The target was a winged helix-turn-helix domain-containing protein from Cyanophyceae: MVRLIRLIQYYRDRDGTYELAEGSCLNTKLPYYQIARSIGITYEECVRLFKKLKGIVIYKRGGQIIVKDWGKLEAASIAARN

The starting binder was a nanobody, numbered sequentially rather than by antibody convention: QVQLVESGGGLVQPGGSLRLSCAASGFTIGDDVMGWFRQDPGKEREFVAALDLRRGRTAYADSVKGRFTISRDNAKNTLYLQMNNPKPEDTAVYYCARLYIRETDDSLTVDFYWGQGTQVTVSS

The predicted pose of the binder on its target:
Amino acid sequence: MVRLIRLIQYYRDRDGTYELAEGSCLNTKLPYYQIARSIGITYEECVRLFKKLKGIVIYKRGGQIIVKDWGKLEAASIAARN
Amino acid sequence: QVQLVESGGGLVQPGGSLRLSCAASGFTIGDDVMGWFRQDPGKEREFVAALDLRRGRTAYADSVKGRFTISRDNAKNTLYLQMNNPKPEDTAVYYCARLYIRETDDSLTVDFYWGQGTQVTVSS
């Protein structure tokens, strides 16, 4: 969880975002398999983590990542530590 | 009645310091996640710092790391934000928050309870 959140924040800082009605969309598309390889988890675990974050982060097919609330995403990283 | 009352805001010069306080009533701080957020007029509230009071773990926005410190005093039931070396960009209304984090096997949700806010103005 923490590594996923840090990866999303990393791409926000590197490549930026654009605004949609649903939230801040990463300019970079990150399909599940690329995320899983980048942070050393299985594809299935990556899918499970995004399902768990559905209230804060929207994942759309093709690796479109939309963050509804950056403050809530940071708070989630605090809760997930360990 | 849960209340969060912020104080200690005001005018500060760049390179100075200011300490914000958040007095909690209606609950005892101890196993919560609490934090500080800030807001400029016409913008969304932005994360500044958080403290997991149970574990003592902290988190900071990159823009304030090394300058701001979140802390607590359990005897006073109070959360603090020490603002060292403030910059004009730190000018905002600062809000204390209690974070309600709920986790199940397939869900993680975060909700906030907000204080009233305190204005911090860093002179240019």
């Amino acid at each position: 969880m923490v590594r996923l959140i840090r990866l999303i924040q990393y791409y926000r800082d590197r490549d930026g975002t654009y605004e949609l009605a649903e939230g801040s969309c990463l300019n970079t598309k990150l399909p599940y398999y690329q995320i899983a390889r980048s942070i050393g988890i299985t594809y299935e675990e990556c899918v499970r983590l995004f399902k768990k974050l559905k209230g804060i982060v929207i994942y759309k097919r093709g690796g479109q990542i939309i963050v509804k609330d950056w403050g809530k995403l940071e708070a989630a990283s605090i809760a997930a530590r360990n | 009645q849960v209340q969060l009352v912020e104080s200690g805001g005001g005018l500060v010069q760049p390179g100075g310091s200011l300490r914000l306080s958040c007095a909690a009533s209606g609950f005892t701080i101890g196993d919560d996640v609490m934090g500080w957020f800030r807001q400029d007029p016409g913008k969304e509230r932005e994360f500044v710092a958080a403290l997991d009071l149970r574990r003592g773990r902290t988190a900071y926005a990159d823009s304030v790391k090394g300058r701001f410190t979140i802390s607590r005093d359990n005897a006073k039931n109070t959360l603090y934000l020490q603002m060292n070396n403030p910059k004009p960009e730190d000018t905002a209304v600062y809000y204390c928050a209690r974070l309600y984090i709920r986790e199940t096997d397939d869900s993680l949700t975060v909700d906030f309870y907000w204080g009233q806010g305190t204005q911090v103005t860093v002179s240019s």

All structures and binding effects here were predicted from computer models, and none was measured.

The first candidate put Ser107His+Leu108Met+Val110Pro+Phe112Leu into CDR3 of the starting binder, our initial template. Ser107 had grazed target Lys52, while Leu108 hydrogen-bonded to that lysine, backbone to backbone, and touched Ala76. Val110 and Phe112 together had covered target Gly71, Lys72 and Ala75. These mutations made predicted binding far worse, and no reliable pose emerged. Proline may have disturbed Val110's backbone hydrogen bond to Lys72, but its effect was not isolated.

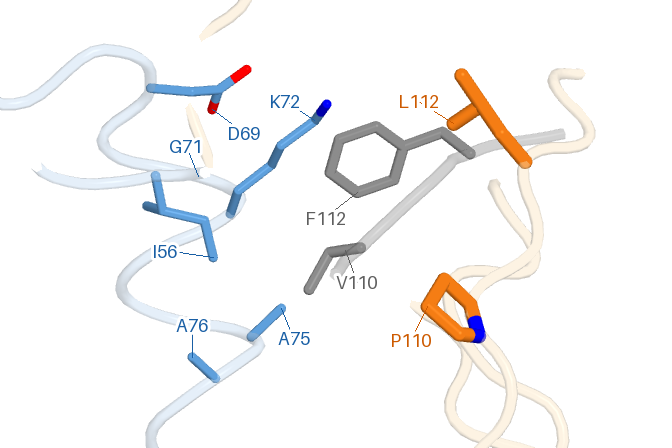
Val110Pro and Phe112Leu overlaid on the template's pose near target Gly71, Lys72 and Ala75, with old side chains gray, new ones orange and target residues blue. These views use one predicted model apiece and draw its polar contacts as dashes; the description keeps to bonds found in a majority of the models.

Next came Arg55Lys+Leu108Gly+Phe112Ile. Arg55, in CDR2, had brushed target Asn82, Leu108 had bonded to Lys52, and Phe112 had rested on Gly71 and Lys72. This set sharply reduced predicted binding, leaving the binder without a dependable placement. Glycine probably loosened the loop, and isoleucine may have been a poor substitute for a flat ring lying against a helix.

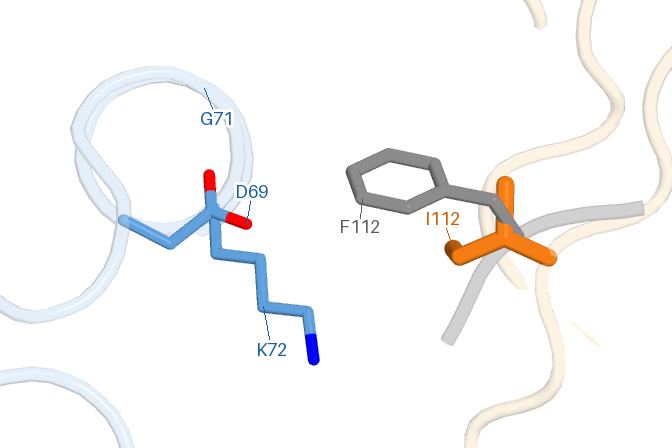
Phe112Ile overlaid on the template's pose beside target Asp69, Gly71 and Lys72.

Arg55Gly+Asp106Gly+Ser107Glu+Leu108Ile changed that same leucine and residues that had only skimmed target Asn82, Lys51 and Lys52. This candidate was a better predicted binder and became the template. Glu107 now lay against target Lys54 and hydrogen-bonded to the backbone of Gly55. Ile108 kept the backbone bond and leaned on Lys52, while the glycines made little or no contact. A longer, acidic side chain plausibly suited this lysine-rich patch, though no single mutation could be credited.

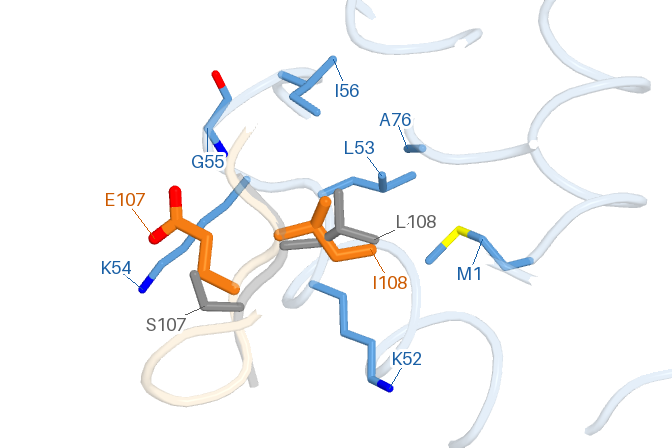
Leu108Ile and Ser107Glu beside target Lys52, Lys54 and Gly55.

Ala50Leu+Arg57Trp+Ile101Val+Glu107Ser spanned CDR2 and CDR3. Ala50 had touched target Ile78, Arg57 had engaged Ile78's backbone and Arg81, Ile101 had covered Ala75 and Ala79, and Glu107 had held Lys54 and Gly55. According to the prediction, it bound worse than the template. Leu50 spread onto target Glu74 and Ala75, and Trp57 bonded to Asn82, but Val101 lost Ala75 and Ser107 bonded to Lys52 instead of Gly55. Extra bulk in CDR2 apparently did not make up for what was given away.

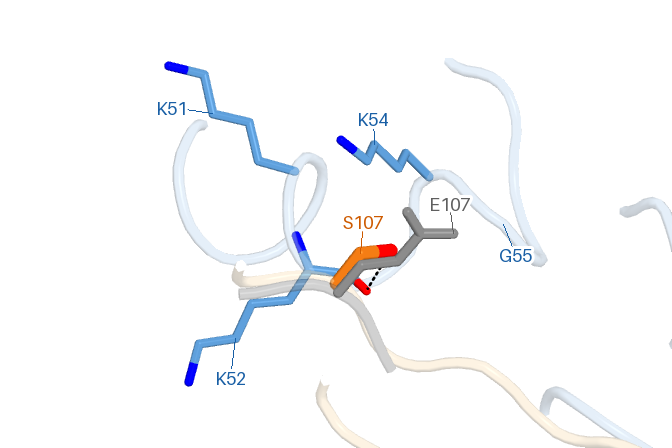
Glu107Ser among target Lys52, Lys54 and Gly55.

In Asp52Phe+Arg57Glu+Ile108Val, the binder's Asp52 had grazed target Ile78, Arg57 had lain along Arg81, and Ile108 had pressed on Lys52. The prediction was a setback. Phe52 reached target Ile78 and Asn82, but Glu57 merely brushed Asn82, Val108 kept only its backbone bond, and the binder's Ala59 came off Ile78. Those losses probably outweighed the new aromatic contact.

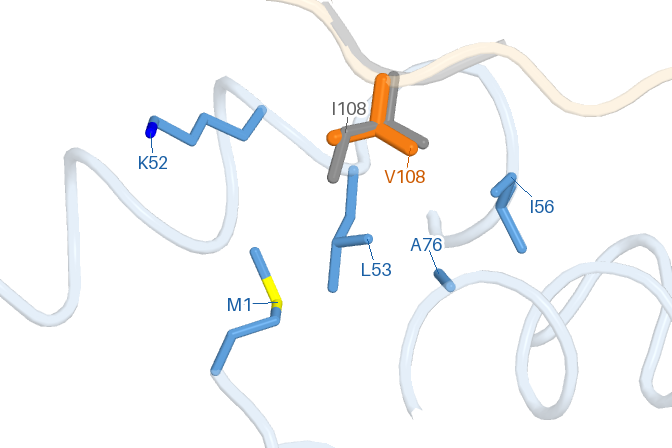
Ile108Val near target Lys52, Leu53 and Ala76.

Glu103Gln+Gly106Ser+Val110Gln+Phe112Asp stayed within CDR3. Glu103 had formed a salt bridge with target Lys52, Gly106 had skimmed that lysine, and Val110 and Phe112 had sat on Lys72. The combination was predicted to be highly detrimental. The binder shifted, and none of the new residues held a stable contact. Removing a charge pair while making hydrophobic positions polar likely released the loop.

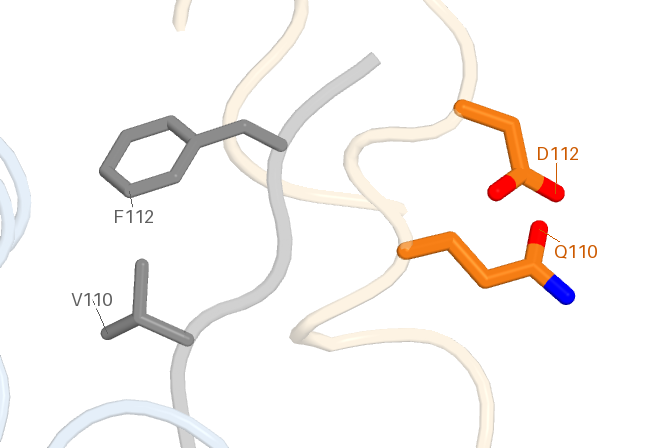
Val110Gln and Phe112Asp, with the template overlaid on the new pose and no target residue near enough to draw.

With Arg57His+Gly106Gln+Val110Ile, the contacts in play were Arg57's with target Ile78 and Arg81, Gly106's light touch on Lys51 and Lys52, and Val110's with Lys72 and Ala75. The mutations made the modelled binding worse. Ile110 added target Ala76, but His57 lost the hydrogen bond to Ile78, and the binder's Glu107 lost its bond to Gly55. Histidine may have lacked arginine's reach.

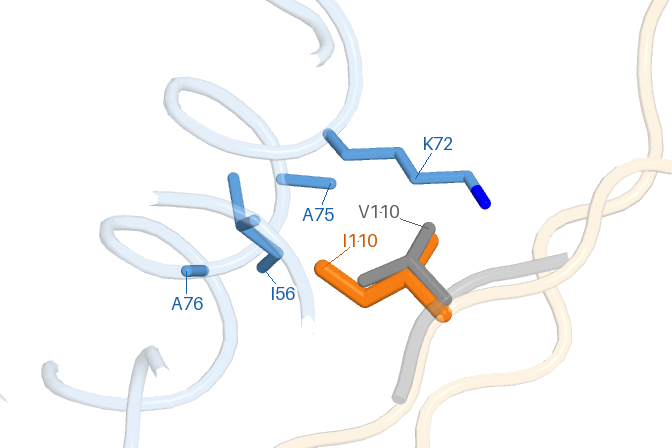
Val110Ile beside target Lys72, Ala75 and Ala76.

Arg57Asn+Ile101Val+Glu103Asp+Gly106Asp again replaced the arginine on target Ile78 and Arg81, along with the isoleucine over Ala75 and Ala79 and the residues facing Lys52. Together they reduced predicted binding. Val101 kept both alanines and Asp103 kept the salt bridge, but Asn57 made only glancing contact, and Glu107 again let go of target Gly55. Shortening residue 57 was one plausible cost.

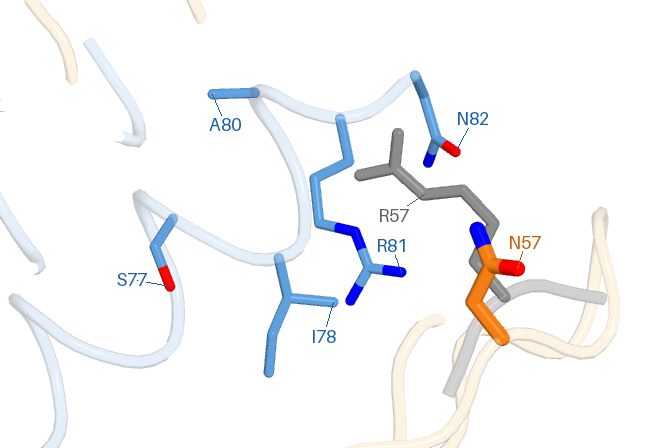
Arg57Asn near target Ile78, Arg81 and Asn82.

Asp31Asn+Val33Leu+Ile101Val brought in CDR1, where Asp31 had no lasting contact and Val33 had touched target Ile78. Ile101 had covered target Ala75 and Ala79. This candidate was computed to be a better binder, and all its mutations passed into the template. Asn31 stayed clear of the target, and Leu33 and Val101 kept their predecessors' partners, so the contacts did not explain the gain. A subtly better hydrophobic fit was possible.

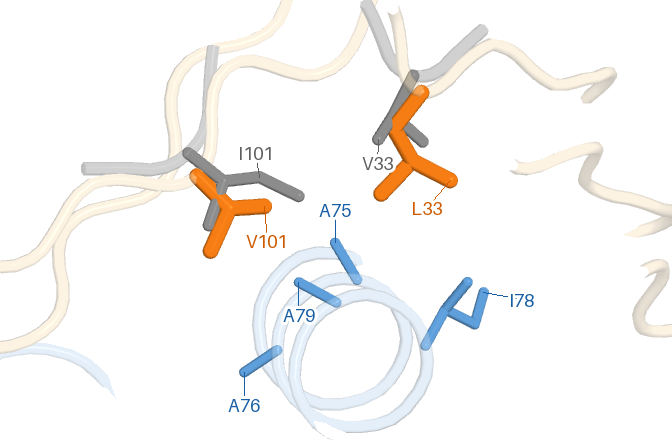
Ile101Val and Val33Leu against target Ala75, Ile78 and Ala79.

For Asp52Asn+Leu99Ile+Glu103Asp, the template's Asp52 had brushed target Asn82, Leu99 had rested on Ala75, and Glu103 had paired with Lys52. According to the prediction, it bound about the same, so the template stayed. Asn52 had no persistent partner, Ile99 eased off Ala75, and Asp103 preserved the salt bridge. Glu107's bond to target Gly55 also disappeared, suggesting that this bond alone was not decisive.

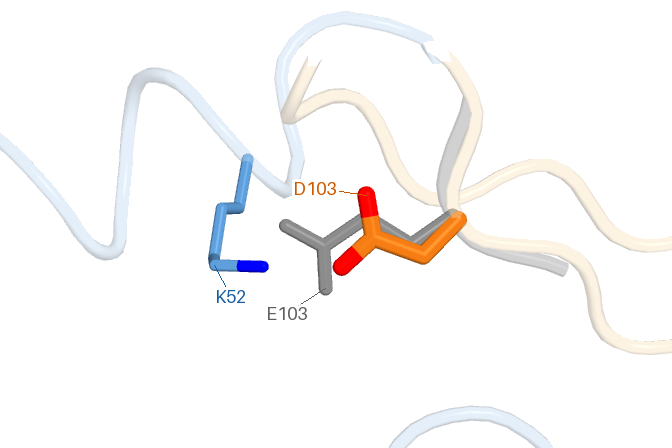
Glu103Asp beside target Lys52.

Leu33Phe+Glu103Lys+Glu107Leu+Phe112Pro replaced the leucine on target Ile78, the glutamates at Lys52 and Lys54, and the ring over Gly71 and Lys72. The computed result was a large setback, with no trustworthy pose. Lys103 would be expected to repel the target's lysines, and proline could hardly replace the ring, but any of these mutations might have contributed.

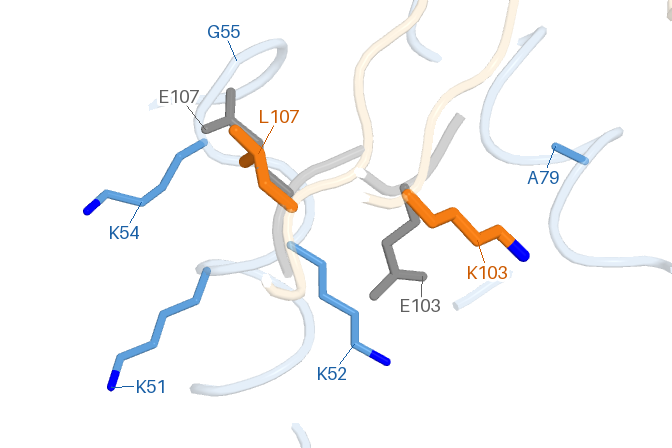
Glu107Leu and Glu103Lys with target Lys51, Lys52 and Lys54.

Val101Leu+Glu107Lys+Phe112Glu followed. Val101 had covered target Ala75 and Ala79, Glu107 had met Lys54 and Gly55, and Phe112 had lain on Gly71 and Lys72. The set was likely, by prediction, to be very detrimental, and the binder could not be placed with confidence. Lys107 probably faced like charges, while glutamate at 112 would offer little packing surface, even with a target lysine nearby.

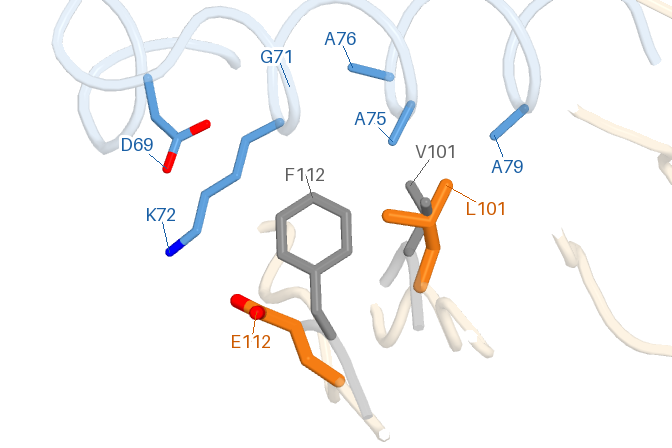
Phe112Glu and Val101Leu overlaid on the template's pose near target Gly71, Lys72, Ala75 and Ala79.

In Arg57Lys+Thr58Tyr+Leu99Phe+Gly106Ala, only Leu99, on target Ala75, had been firmly engaged. In this template Arg57 and Thr58 had just skimmed target Arg81, as Gly106 had Lys51 and Lys52. The mutations made predicted binding worse. Yet Lys57 and the backbone of Tyr58 hydrogen-bonded to Arg81, and Phe99 stayed on Ala75, so the contacts left the decline unexplained.

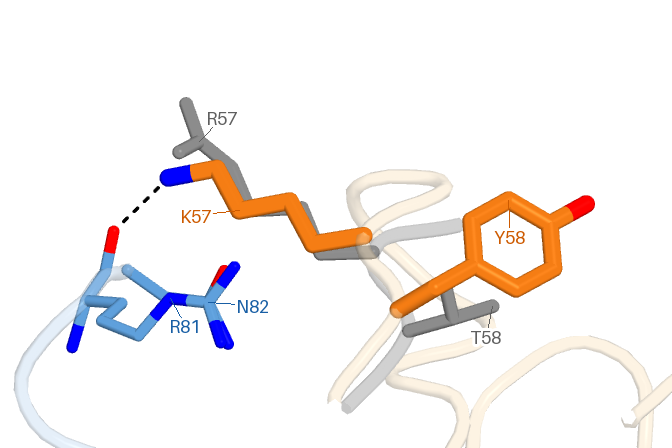
Arg57Lys and Thr58Tyr beside target Arg81 and Asn82.

Glu103Asp+Gly106Asp+Glu107Asn altered the stretch that had faced target Lys51, Lys52, Lys54 and Gly55. In this binder, it reduced modelled binding. Asp103 retained the salt bridge, but Asp106 and Asn107 only brushed the surface. Since Asp103 had already appeared in a neutral candidate, the looser hold on Lys54 or the loss of flexible Gly106 seemed the likelier cause.

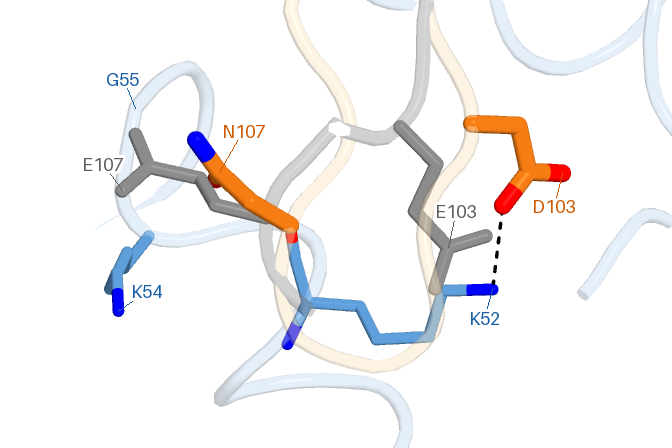
Glu107Asn and Glu103Asp near target Lys52, Lys54 and Gly55.

Leu33Phe+Thr58Val+Leu99Asp changed the leucines on target Ile78 and Ala75, plus the threonine grazing Arg81. The candidate was a far worse predicted binder than the template and yielded no convincing pose. Burying aspartate's charge against an alanine was probably costly, and Phe33 may have crowded Ile78.

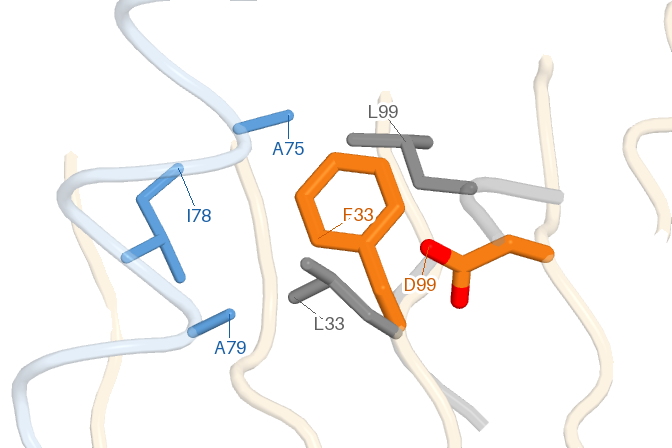
Leu33Phe and Leu99Asp overlaid on the template's pose at target Ala75, Ile78 and Ala79.

Then came Ala59Ser+Leu99Ile+Val101Thr+Phe112Tyr. Ala59 had touched target Ile78, Leu99 and Val101 had shared Ala75, and Phe112 had covered Gly71 and Lys72. According to the prediction, it bound worse than the template. Ser59 gained a hydrogen bond to target Glu74, as Tyr112 did to the backbone of Lys72, but packing on Ala75 and Gly71 fell away. New polar bonds seemed a poor trade for close nonpolar contact.

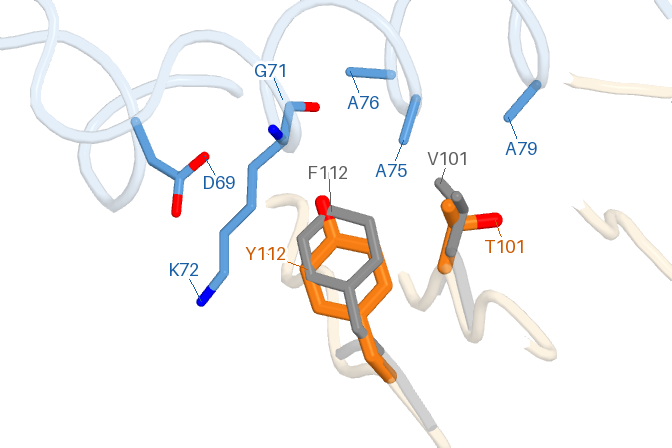
Phe112Tyr and Val101Thr beside target Gly71, Lys72, Ala75 and Ala79.

Asp52Tyr+Glu103Asp+Glu107Ser replaced the aspartate skimming target Asn82 and the glutamates on Lys52 and Lys54. The prediction was a major setback. Tyr52 nestled against the helix and bonded to the backbones of target Ile78 and Ala79, Asp103 kept its salt bridge, and Ser107 held Lys54 but lost Gly55. These contacts did not account for so large a drop, although the bulky tyrosine might have strained the fit.

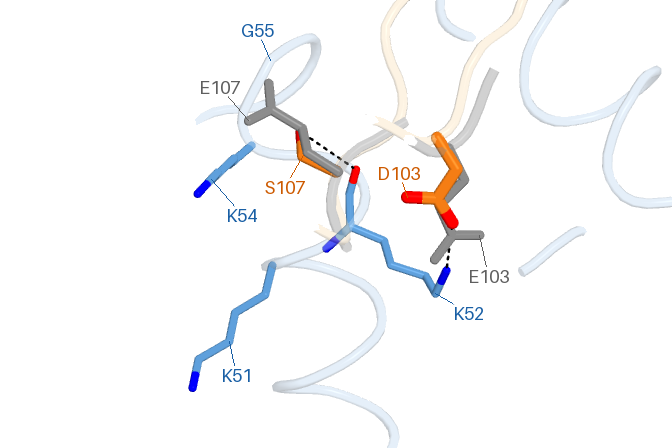
Glu107Ser and Glu103Asp among target Lys52, Lys54 and Gly55.

In Arg57Glu+Glu103Trp+Glu107Ile+Ile108Gln, Arg57 had brushed target Arg81, Glu103 and Ile108 had held Lys52, and Glu107 had engaged Lys54 and Gly55. The set was expected to be strongly detrimental to binding, and no credible pose was found. Stripping both glutamates from this part of CDR3 probably removed its charge match with the lysines.

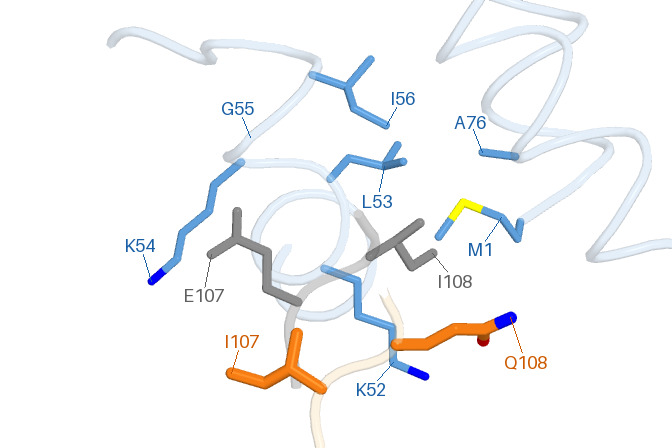
Ile108Gln and Glu107Ile overlaid on the template's pose near target Lys52, Lys54 and Gly55.

The best predicted binder overall carried Arg55Gly+Asp106Gly+Ser107Glu+Leu108Ile together with Asp31Asn+Val33Leu+Ile101Val: QVQLVESGGGLVQPGGSLRLSCAASGFTIGNDLMGWFRQDPGKEREFVAALDLRGGRTAYADSVKGRFTISRDNAKNTLYLQMNNPKPEDTAVYYCARLYVRETDGEITVDFYWGQGTQVTVSS

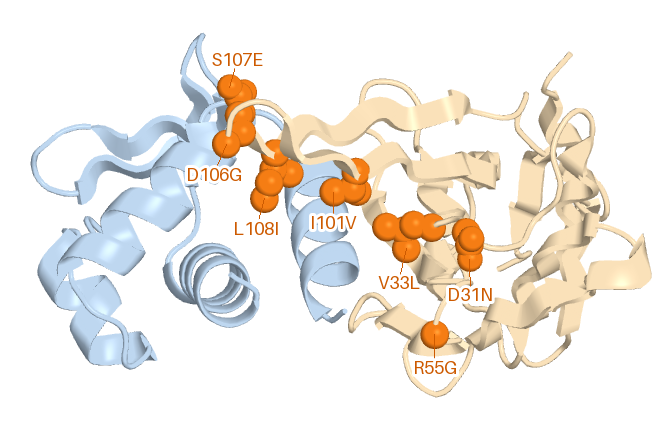
The whole final complex, with the target pale blue, the binder pale orange and side chains that differ from the start as orange spheres.

The predictions favored a binder that covered the target's helix from Gly71 to Ala79 with snug nonpolar side chains. In the confidently modelled final complex, the binder's Leu33, Phe47 and Ala59 surrounded target Ile78, while Leu99, Val101 and Val110 gathered on Ala75. Phe112 lay over target Gly71 and Lys72. Every candidate that replaced it fared worse, and the one that kept a ring suffered least, although other mutations always came along.

At the target's Lys52 and Lys54, the predictions favored an acid at binder position 103, glutamate at 107, and isoleucine at 108 with its backbone bond intact. Once Gly106 was in place, no candidate that replaced it or Arg57 matched the template. They disfavored sets that put lysine at 103 or 107, charged or polar groups in the hydrophobic positions, proline at 110 or 112, or aromatic bulk at 33 or 52. Added hydrogen bonds and wider contact were, on their own, no promise of better predicted binding.